# Reshaping a minibinder against an anti-sigma factor antagonist

The target was an anti-sigma factor antagonist from Acidobacteriota, possibly a single domain of it.

Target sequence: MGEIVSISGRVAIDTSSRMRDRLADALRSKPDALTIDLTQVDYMDTSGLATLIEAMRLARQQNTELLLRGVQEQPRYLLRVSDLDRVFPIEEDAKP

Starting minibinder: PPRPRRLRERVLVYAALFPALAYFSGDGARPIAQEYEDFIARNPGLDDEELDAIGMEFIDRLLA

The two are predicted to dock like this:
């Protein structure tokens, strides 16, 4: 069974713990897949990256397939510059 | 291939990322992030290319 978590707004040091909690909650049921929908996230800093890494570690420990969806320009740049775009499978963007 | 500006940016990202992992994370990620911080502290003369390579190696260990 697959889970989808949609994040909105800025992902930064003061909001990343909420994102972490939502991802941990979704992973608690040990789904076959988790999609993190970042369509409404226009900004992410390194605390957001840490949150994504932790989610990937947990997903791999329980064999949950993790995917990113709707990665916008700035978060995409952050993933690319940190070479983490090679780690996170990015689903092709849904066109409006 | 990365440009010089991208190398510096990646090094700065790693410098912020590993303390965040050490602070946020549970038992699995915290020891690896701590090891990164200890290594950097013991080797203050590393240049950007060395810091980048070490950061990427520790990322691979986190996700192994």
């Amino acid at each position: 069974m697959g889970e989808i978590v949609s994040i909105s707004g800025r992902v930064a040091i003061d909001t990343s713990s909420r994102m972490r909690d939502r991802l941990a909650d979704a992973l608690r049921s040990k789904p076959d897949a988790l999609t993190i929908d970042l369509t409404q996230v226009d900004y992410m800093d390194t605390s957001g990256l840490a949150t994504l890494i932790e989610a990937m570690r947990l997903a791999r420990q329980q064999n949950t397939e993790l995917l990113l969806r709707g990665v916008q320009e700035q978060p995409r740049y952050l993933l690319r510059v940190s070479d983490l775009d090679r780690v996170f499978p990015i689903e092709e963007d849904a066109k409006p | 291939p990365p440009r010089p500006r991208r190398l510096r940016e990646r090094v700065l990202v790693y410098a912020a990322l590993f303390p965040a992992l050490a602070y946020f994370s549970g038992d699995g990620a915290r020891p690896i992030a701590q090891e990164y911080e200890d290594f950097i502290a013991r080797n203050p003369g590393l240049d950007d290319e060395e810091l980048d390579a070490i950061g990427m190696e520790f990322i691979d260990r986190l996700l192994a």

Every structure and binding outcome here was predicted from modelled complexes, and none was measured.

## Helices 1 and 3 of the binder

The first step combined V13P and A64V, and affinity was predicted to drop sharply against the starting design, the first incumbent. In helix 1, the binder's V13 had lightly brushed the target's T46, L49, L78, V81 and S82, while A64, at the tail, had no lasting contact. The variant could not be placed reliably on the target. Proline lacks the backbone NH that a helix needs, making V13P the likelier cause, though the swaps were not separated.

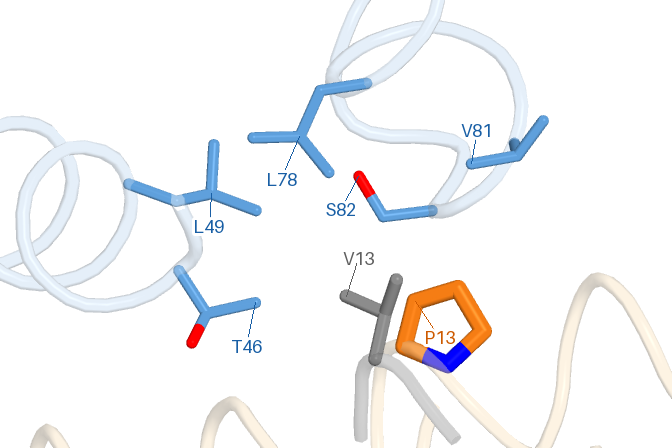
V13P near the target's T46, L49, L78, V81 and S82, with the old side chain gray, the new one orange and target residues blue. Throughout, dashed lines are the polar contacts of just the one model drawn; some don't hold up in repeat predictions, and the text doesn't count them.

The V13T, Y14W and L21S variant was computed to be strongly affinity-reducing, again with no dependable binding pose. All three sites lay in helix 1. Y14 had rested on the target's S82 and hydrogen-bonded to its backbone, and L21 had packed against the target's A50 and I53. Tryptophan lacks tyrosine's hydroxyl, while threonine and serine make a greasy face more polar, so any of them could have contributed.

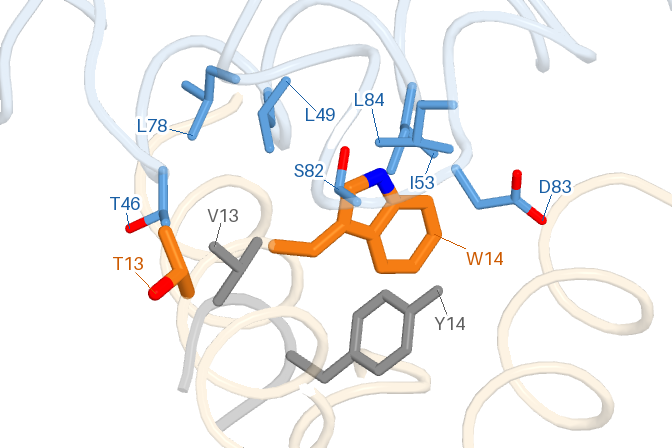
V13T and Y14W, overlaid on the incumbent's pose, near the target's L49, I53, L78 and S82.

Next came E9W with L62E, which greatly weakened predicted affinity. In helix 1, E9 had hydrogen-bonded to the target's Y77 and leaned on Y77 and V81, whereas tryptophan found no stable partner. In helix 3, E62 formed a salt bridge with the target's R57 where L62 had made a backbone hydrogen bond. The binder's L63 picked up the target's I53, but its A29 lost R57. The new charge pair evidently could not offset the losses.

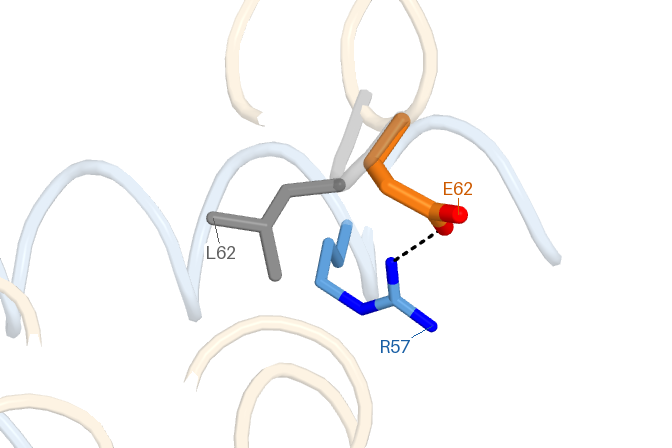
L62E beside the target's R57.

Carrying L17N and R61Q, the binder was modelled as badly impaired relative to the incumbent, and its position on the target became uncertain. L17, in helix 1, had sat against the target's L49, A50 and I53, while R61, in helix 3, only grazed the target's R57. Asparagine is the stronger suspect, since burying an amide on a nonpolar patch strips it of water without offering new hydrogen bonds.

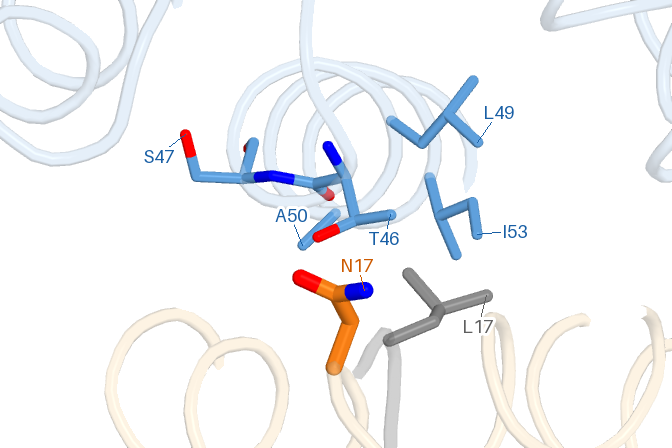
L17N among the target's T46, L49, A50 and I53.

## The binder's loop and helix 2

In the models, F24L with A29I appeared to boost binding, and this design became the incumbent. In the loop after helix 1, L24 did what phenylalanine had done, touching the target's I13 and S47 and making a backbone hydrogen bond to R20. In helix 2, alanine had reached only the target's R57, but I29 covered E54 too. Those charged side chains have nonpolar stems that isoleucine can lie against, a plausible source of the gain, although F24L may have shared in it.

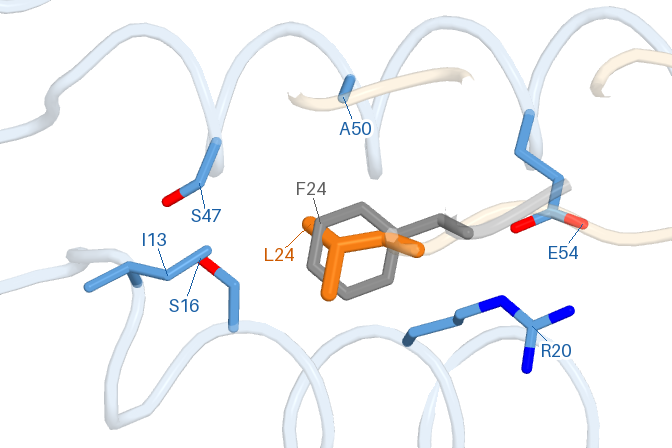
F24L near the target's I13, R20 and S47.

With S25P, G26D and D60R, affinity was expected to stay about the same, so the incumbent stood. In the loop, P25 settled against the target's R20, which serine had hardly reached. D26 traded glycine's backbone hydrogen bond to the target's E54 for a nearby like charge, and in helix 3, D60R removed a salt bridge with the target's R86. The binder's L24 shifted from R20 and S47 toward A50 and E54. New packing may have balanced the poorer electrostatics.

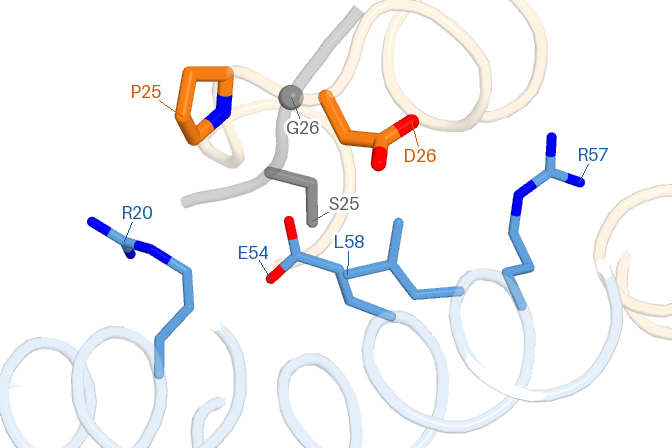
G26D and S25P near the target's R20, E54 and R57.

The I29A and R30P variant, both swaps in helix 2, was predicted to be affinity-reducing. A29 lost isoleucine's hold on the target's E54 and R57, while P30 met R57, a contact arginine had not made. The binder's G26 lost its hydrogen bond to E54, though S25 gained one, and V13 and L62 added packing. The result fitted a useful role for I29, but proline may also have disturbed the helix.

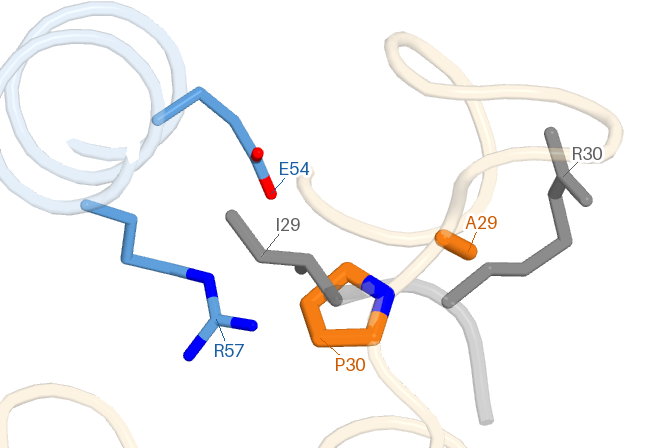
I29A and R30P beside the target's E54 and R57.

## Around the target's Y77 and V81

Swapping in R6I and M56S left predicted affinity essentially as it was, and neither was kept. In helix 1, R6 had rested on the target's V81, which isoleucine only skimmed. In helix 3, the binder's M56 had been at the fringe of the target's D83, and S56 made a hydrogen bond to R86. The binder's R10 also gained one to the V81 backbone. Such peripheral bonds compete with water, which may explain the flat result.

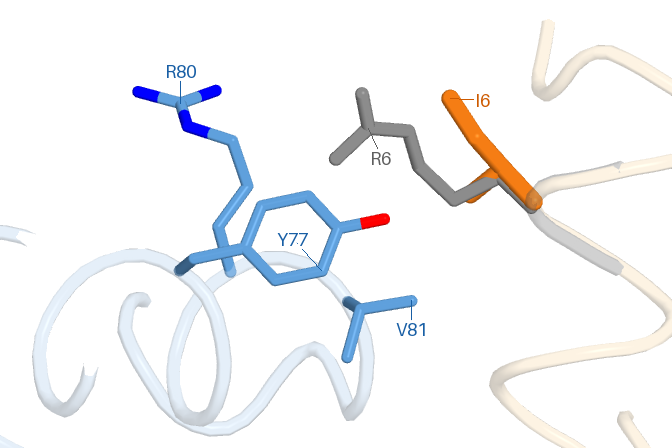
R6I near the target's Y77, R80 and V81.

Carrying E9R and S25P, the binder was about unchanged in computed binding, and the incumbent stayed. R9 kept the hydrogen bond to the target's Y77 but gave up V81. P25 again met the target's R20, with the same shift of the binder's L24, and the binder's D27 gained a backbone hydrogen bond to the target's R57. Tyrosine's hydroxyl can both donate and accept, which could be why either charge was tolerated at position 9.

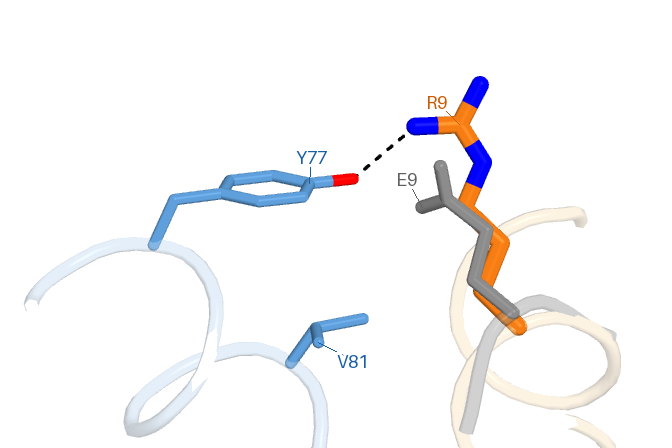
E9R beside the target's Y77 and V81.

According to the modelling, R10A with L21Y appeared to compromise binding severely, leaving no convincing pose. Both lay in helix 1, where R10 had stretched over the target's V81 and S82 and L21 had covered A50 and I53. Alanine may have been too short for the first job, or tyrosine too bulky for the second.

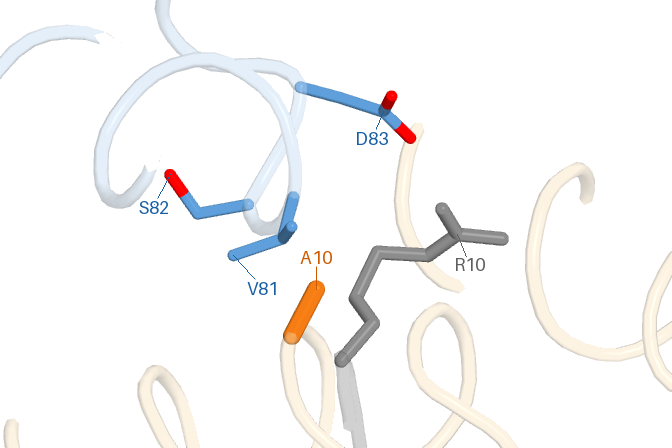
R10A near the target's V81, S82 and D83.

## Along the target's helix from T46 to R60

With S25Q and L63Q, affinity was expected to fall steeply, and no reliable complex emerged. The loop's S25 had made only glancing contact with the target's R20 and E54. L63, in helix 3, had nestled against the target's M56, R57 and V87, with a backbone hydrogen bond to R60. Putting a polar amide on that largely greasy spot seems the likelier problem.

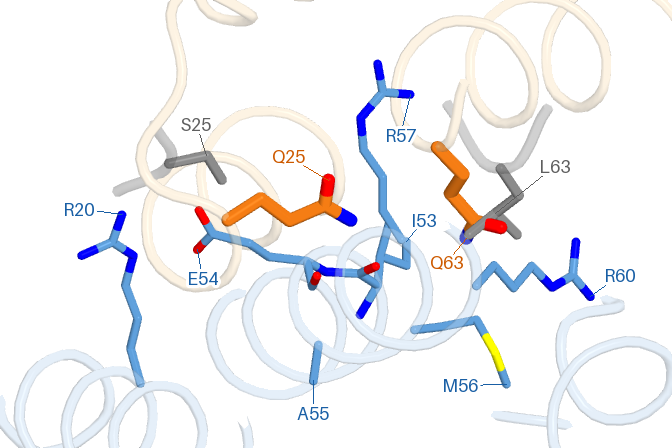
L63Q and S25Q, overlaid on the incumbent's pose, near the target's R20, E54, M56, R57 and R60.

The R10Q and I29L variant was modelled as affinity-reducing. The shorter Q10 still touched the target's V81 but no longer S82. L29 met the target's E54 and R57 just as isoleucine had, yet the binder's G26 lost its backbone hydrogen bond to E54. Reduced reach in helix 1 or a nudge to the loop could account for the decline.

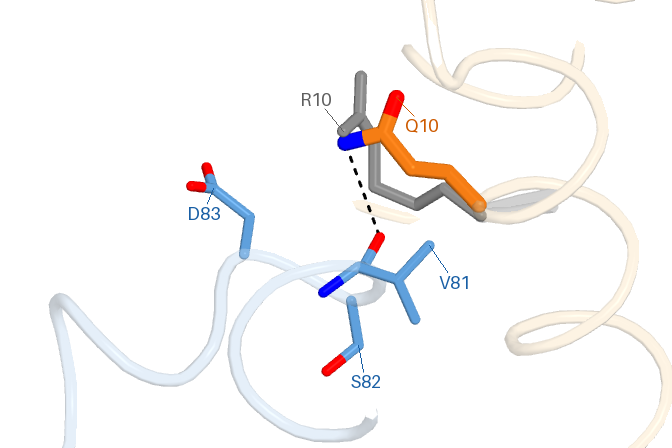
R10Q near the target's V81, S82 and D83.

A16L with L17F weakened predicted affinity by a wide margin. Both helix 1 positions kept their target partners: T46 for L16, and L49, A50 and I53 for F17. Elsewhere, the binder's L21 lost I53 and G26 lost its bond to E54, while I59 and L63 gained the target's L84 and I53, respectively. The extra bulk may have wedged helix 1 out of its fit.

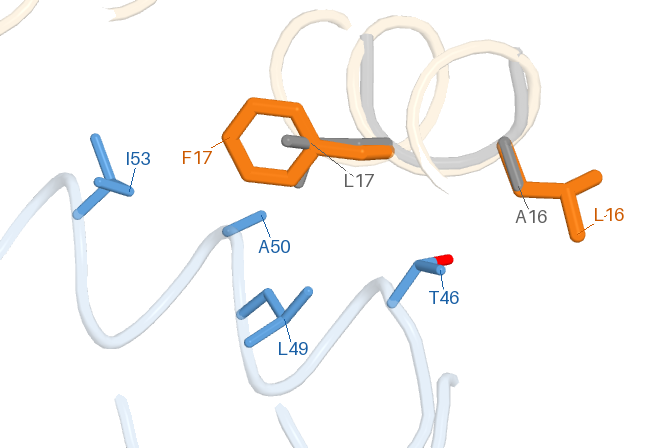
L17F and A16L against the target's T46, L49, A50 and I53.

Carrying A16I and M56P, the binder was impaired in computed binding. I16 rested on the target's T46 as alanine had, and P56 lost methionine's faint contact with the target's D83. The binder's I59 reached the target's L84, but G26 again let go of E54. A larger residue at 16 had found no new partner, and a proline inside helix 3 may have added strain.

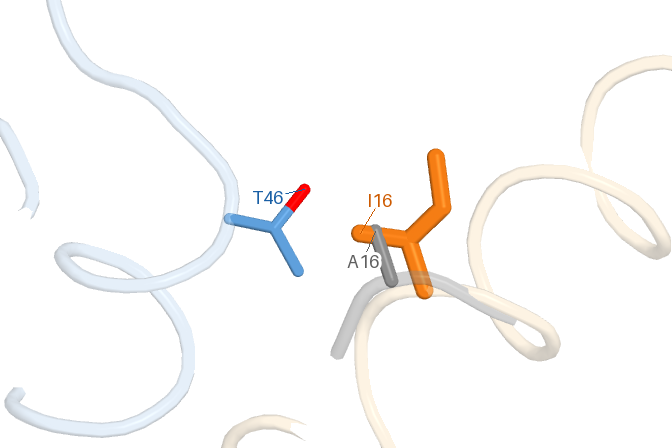
A16I beside the target's T46.

In the predictions, A20E with L63M appeared to compromise binding heavily. In helix 1, A20 had just grazed the target's T46, S47 and A50, whereas E20 packed against and hydrogen-bonded to T46 and S47. M63 left the target's R57 but added I53 and F88. The binder's R10 gained a salt bridge with the target's D83, though the binder's D52 neared that same negative charge. Meanwhile the binder's E9, R10 and L24 lost their contacts with V81, S82 and R20, respectively. Perhaps burying glutamate was costly, but the contacts alone did not explain so large a drop.

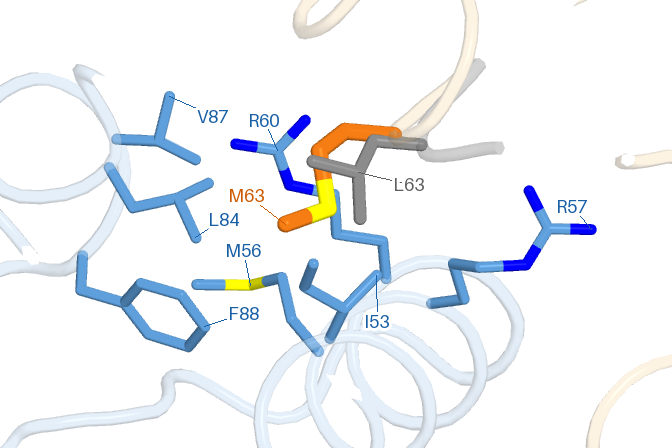
L63M among the target's I53, M56, R60, V87 and F88.

## The loop beside the target's R20 and E54

With S25M and M56Q, affinity was expected to increase, and this design became the incumbent. Serine had hardly engaged the target, but M25 lay across its A50, T51 and E54. The binder's Q56 stayed as marginal to the target's D83 as methionine had been. The binder's I59 gained the target's L84, and L24 lost S47. A long, flexible, nonpolar side chain covering unused surface is the natural reading, though S25M was never tried alone.

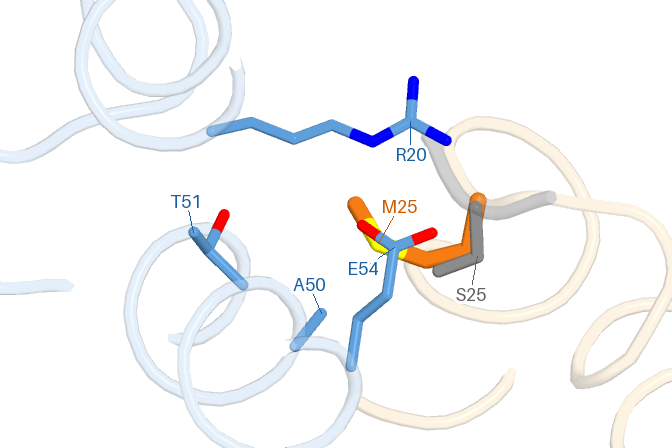
S25M near the target's R20, A50, T51 and E54.

The P1S, R6M and L24D variant was predicted to be affinity-enhancing and took over as incumbent. The binder's N-terminal residue stayed clear of the target, and M6, like R6, only skirted the target's R80 and V81. D24 kept the backbone hydrogen bond to the target's R20 but lost I13. The binder's M25 also lost T51, and G28 its bond to R57. These contacts did not explain the gain. Electrostatics might, since a positive charge was removed near R80 and a negative one added near R20.

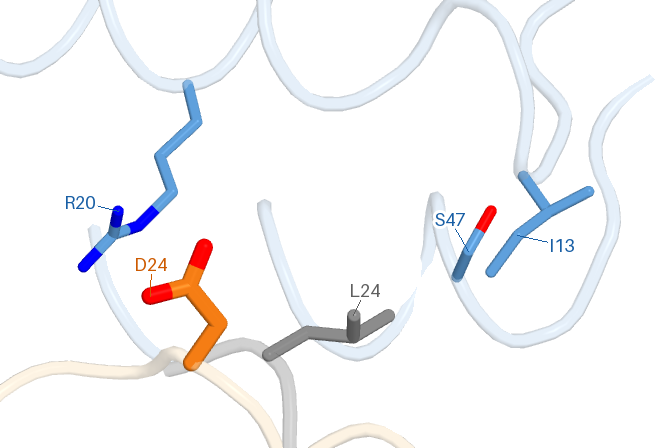
L24D near the target's I13, R20 and S47.

## What this target wants

That incumbent was the best design overall, with a confidently modelled interface and far better predicted binding than the start. It carried P1S, R6M, F24D (by way of leucine), S25M, A29I and M56Q.

Final sequence: SPRPRMLRERVLVYAALFPALAYDMGDGIRPIAQEYEDFIARNPGLDDEELDAIGQEFIDRLLA

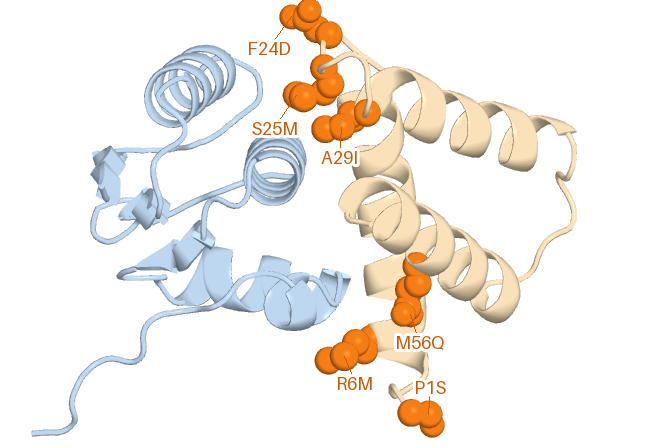
The final complex, with the target pale blue, the binder pale orange and side chains that differ from the start as orange spheres.

Because swaps always came in groups, the lessons for single positions are inferences. The predictions favored a close-fitting nonpolar face on helix 1: the binder's L17 and L21 over the target's L49, A50 and I53, V13 against L78, and small alanines at 16 and 20. Beside it, they favored R10's long reach over the target's V81 and S82, Y14 bonded to the S82 backbone, and a hydrogen-bonding side chain at 9 for Y77.

In the loop and helix 2, the models preferred methionine at 25 and isoleucine at 29, flanking the target's E54, while position 24 accepted aspartate with its backbone bond to R20 intact. In helix 3, they favored keeping L62 by the target's I53 and R57, and L63 against its M56, R57 and V87. The binder's positions 6 and 56 were more forgiving.

The predictions argued against prolines inside helices, polar side chains at 17, 21 or 63, and extra bulk at 16, 17 or 21. They also warned against trusting a new salt bridge or hydrogen bond when existing packing was lost along the way.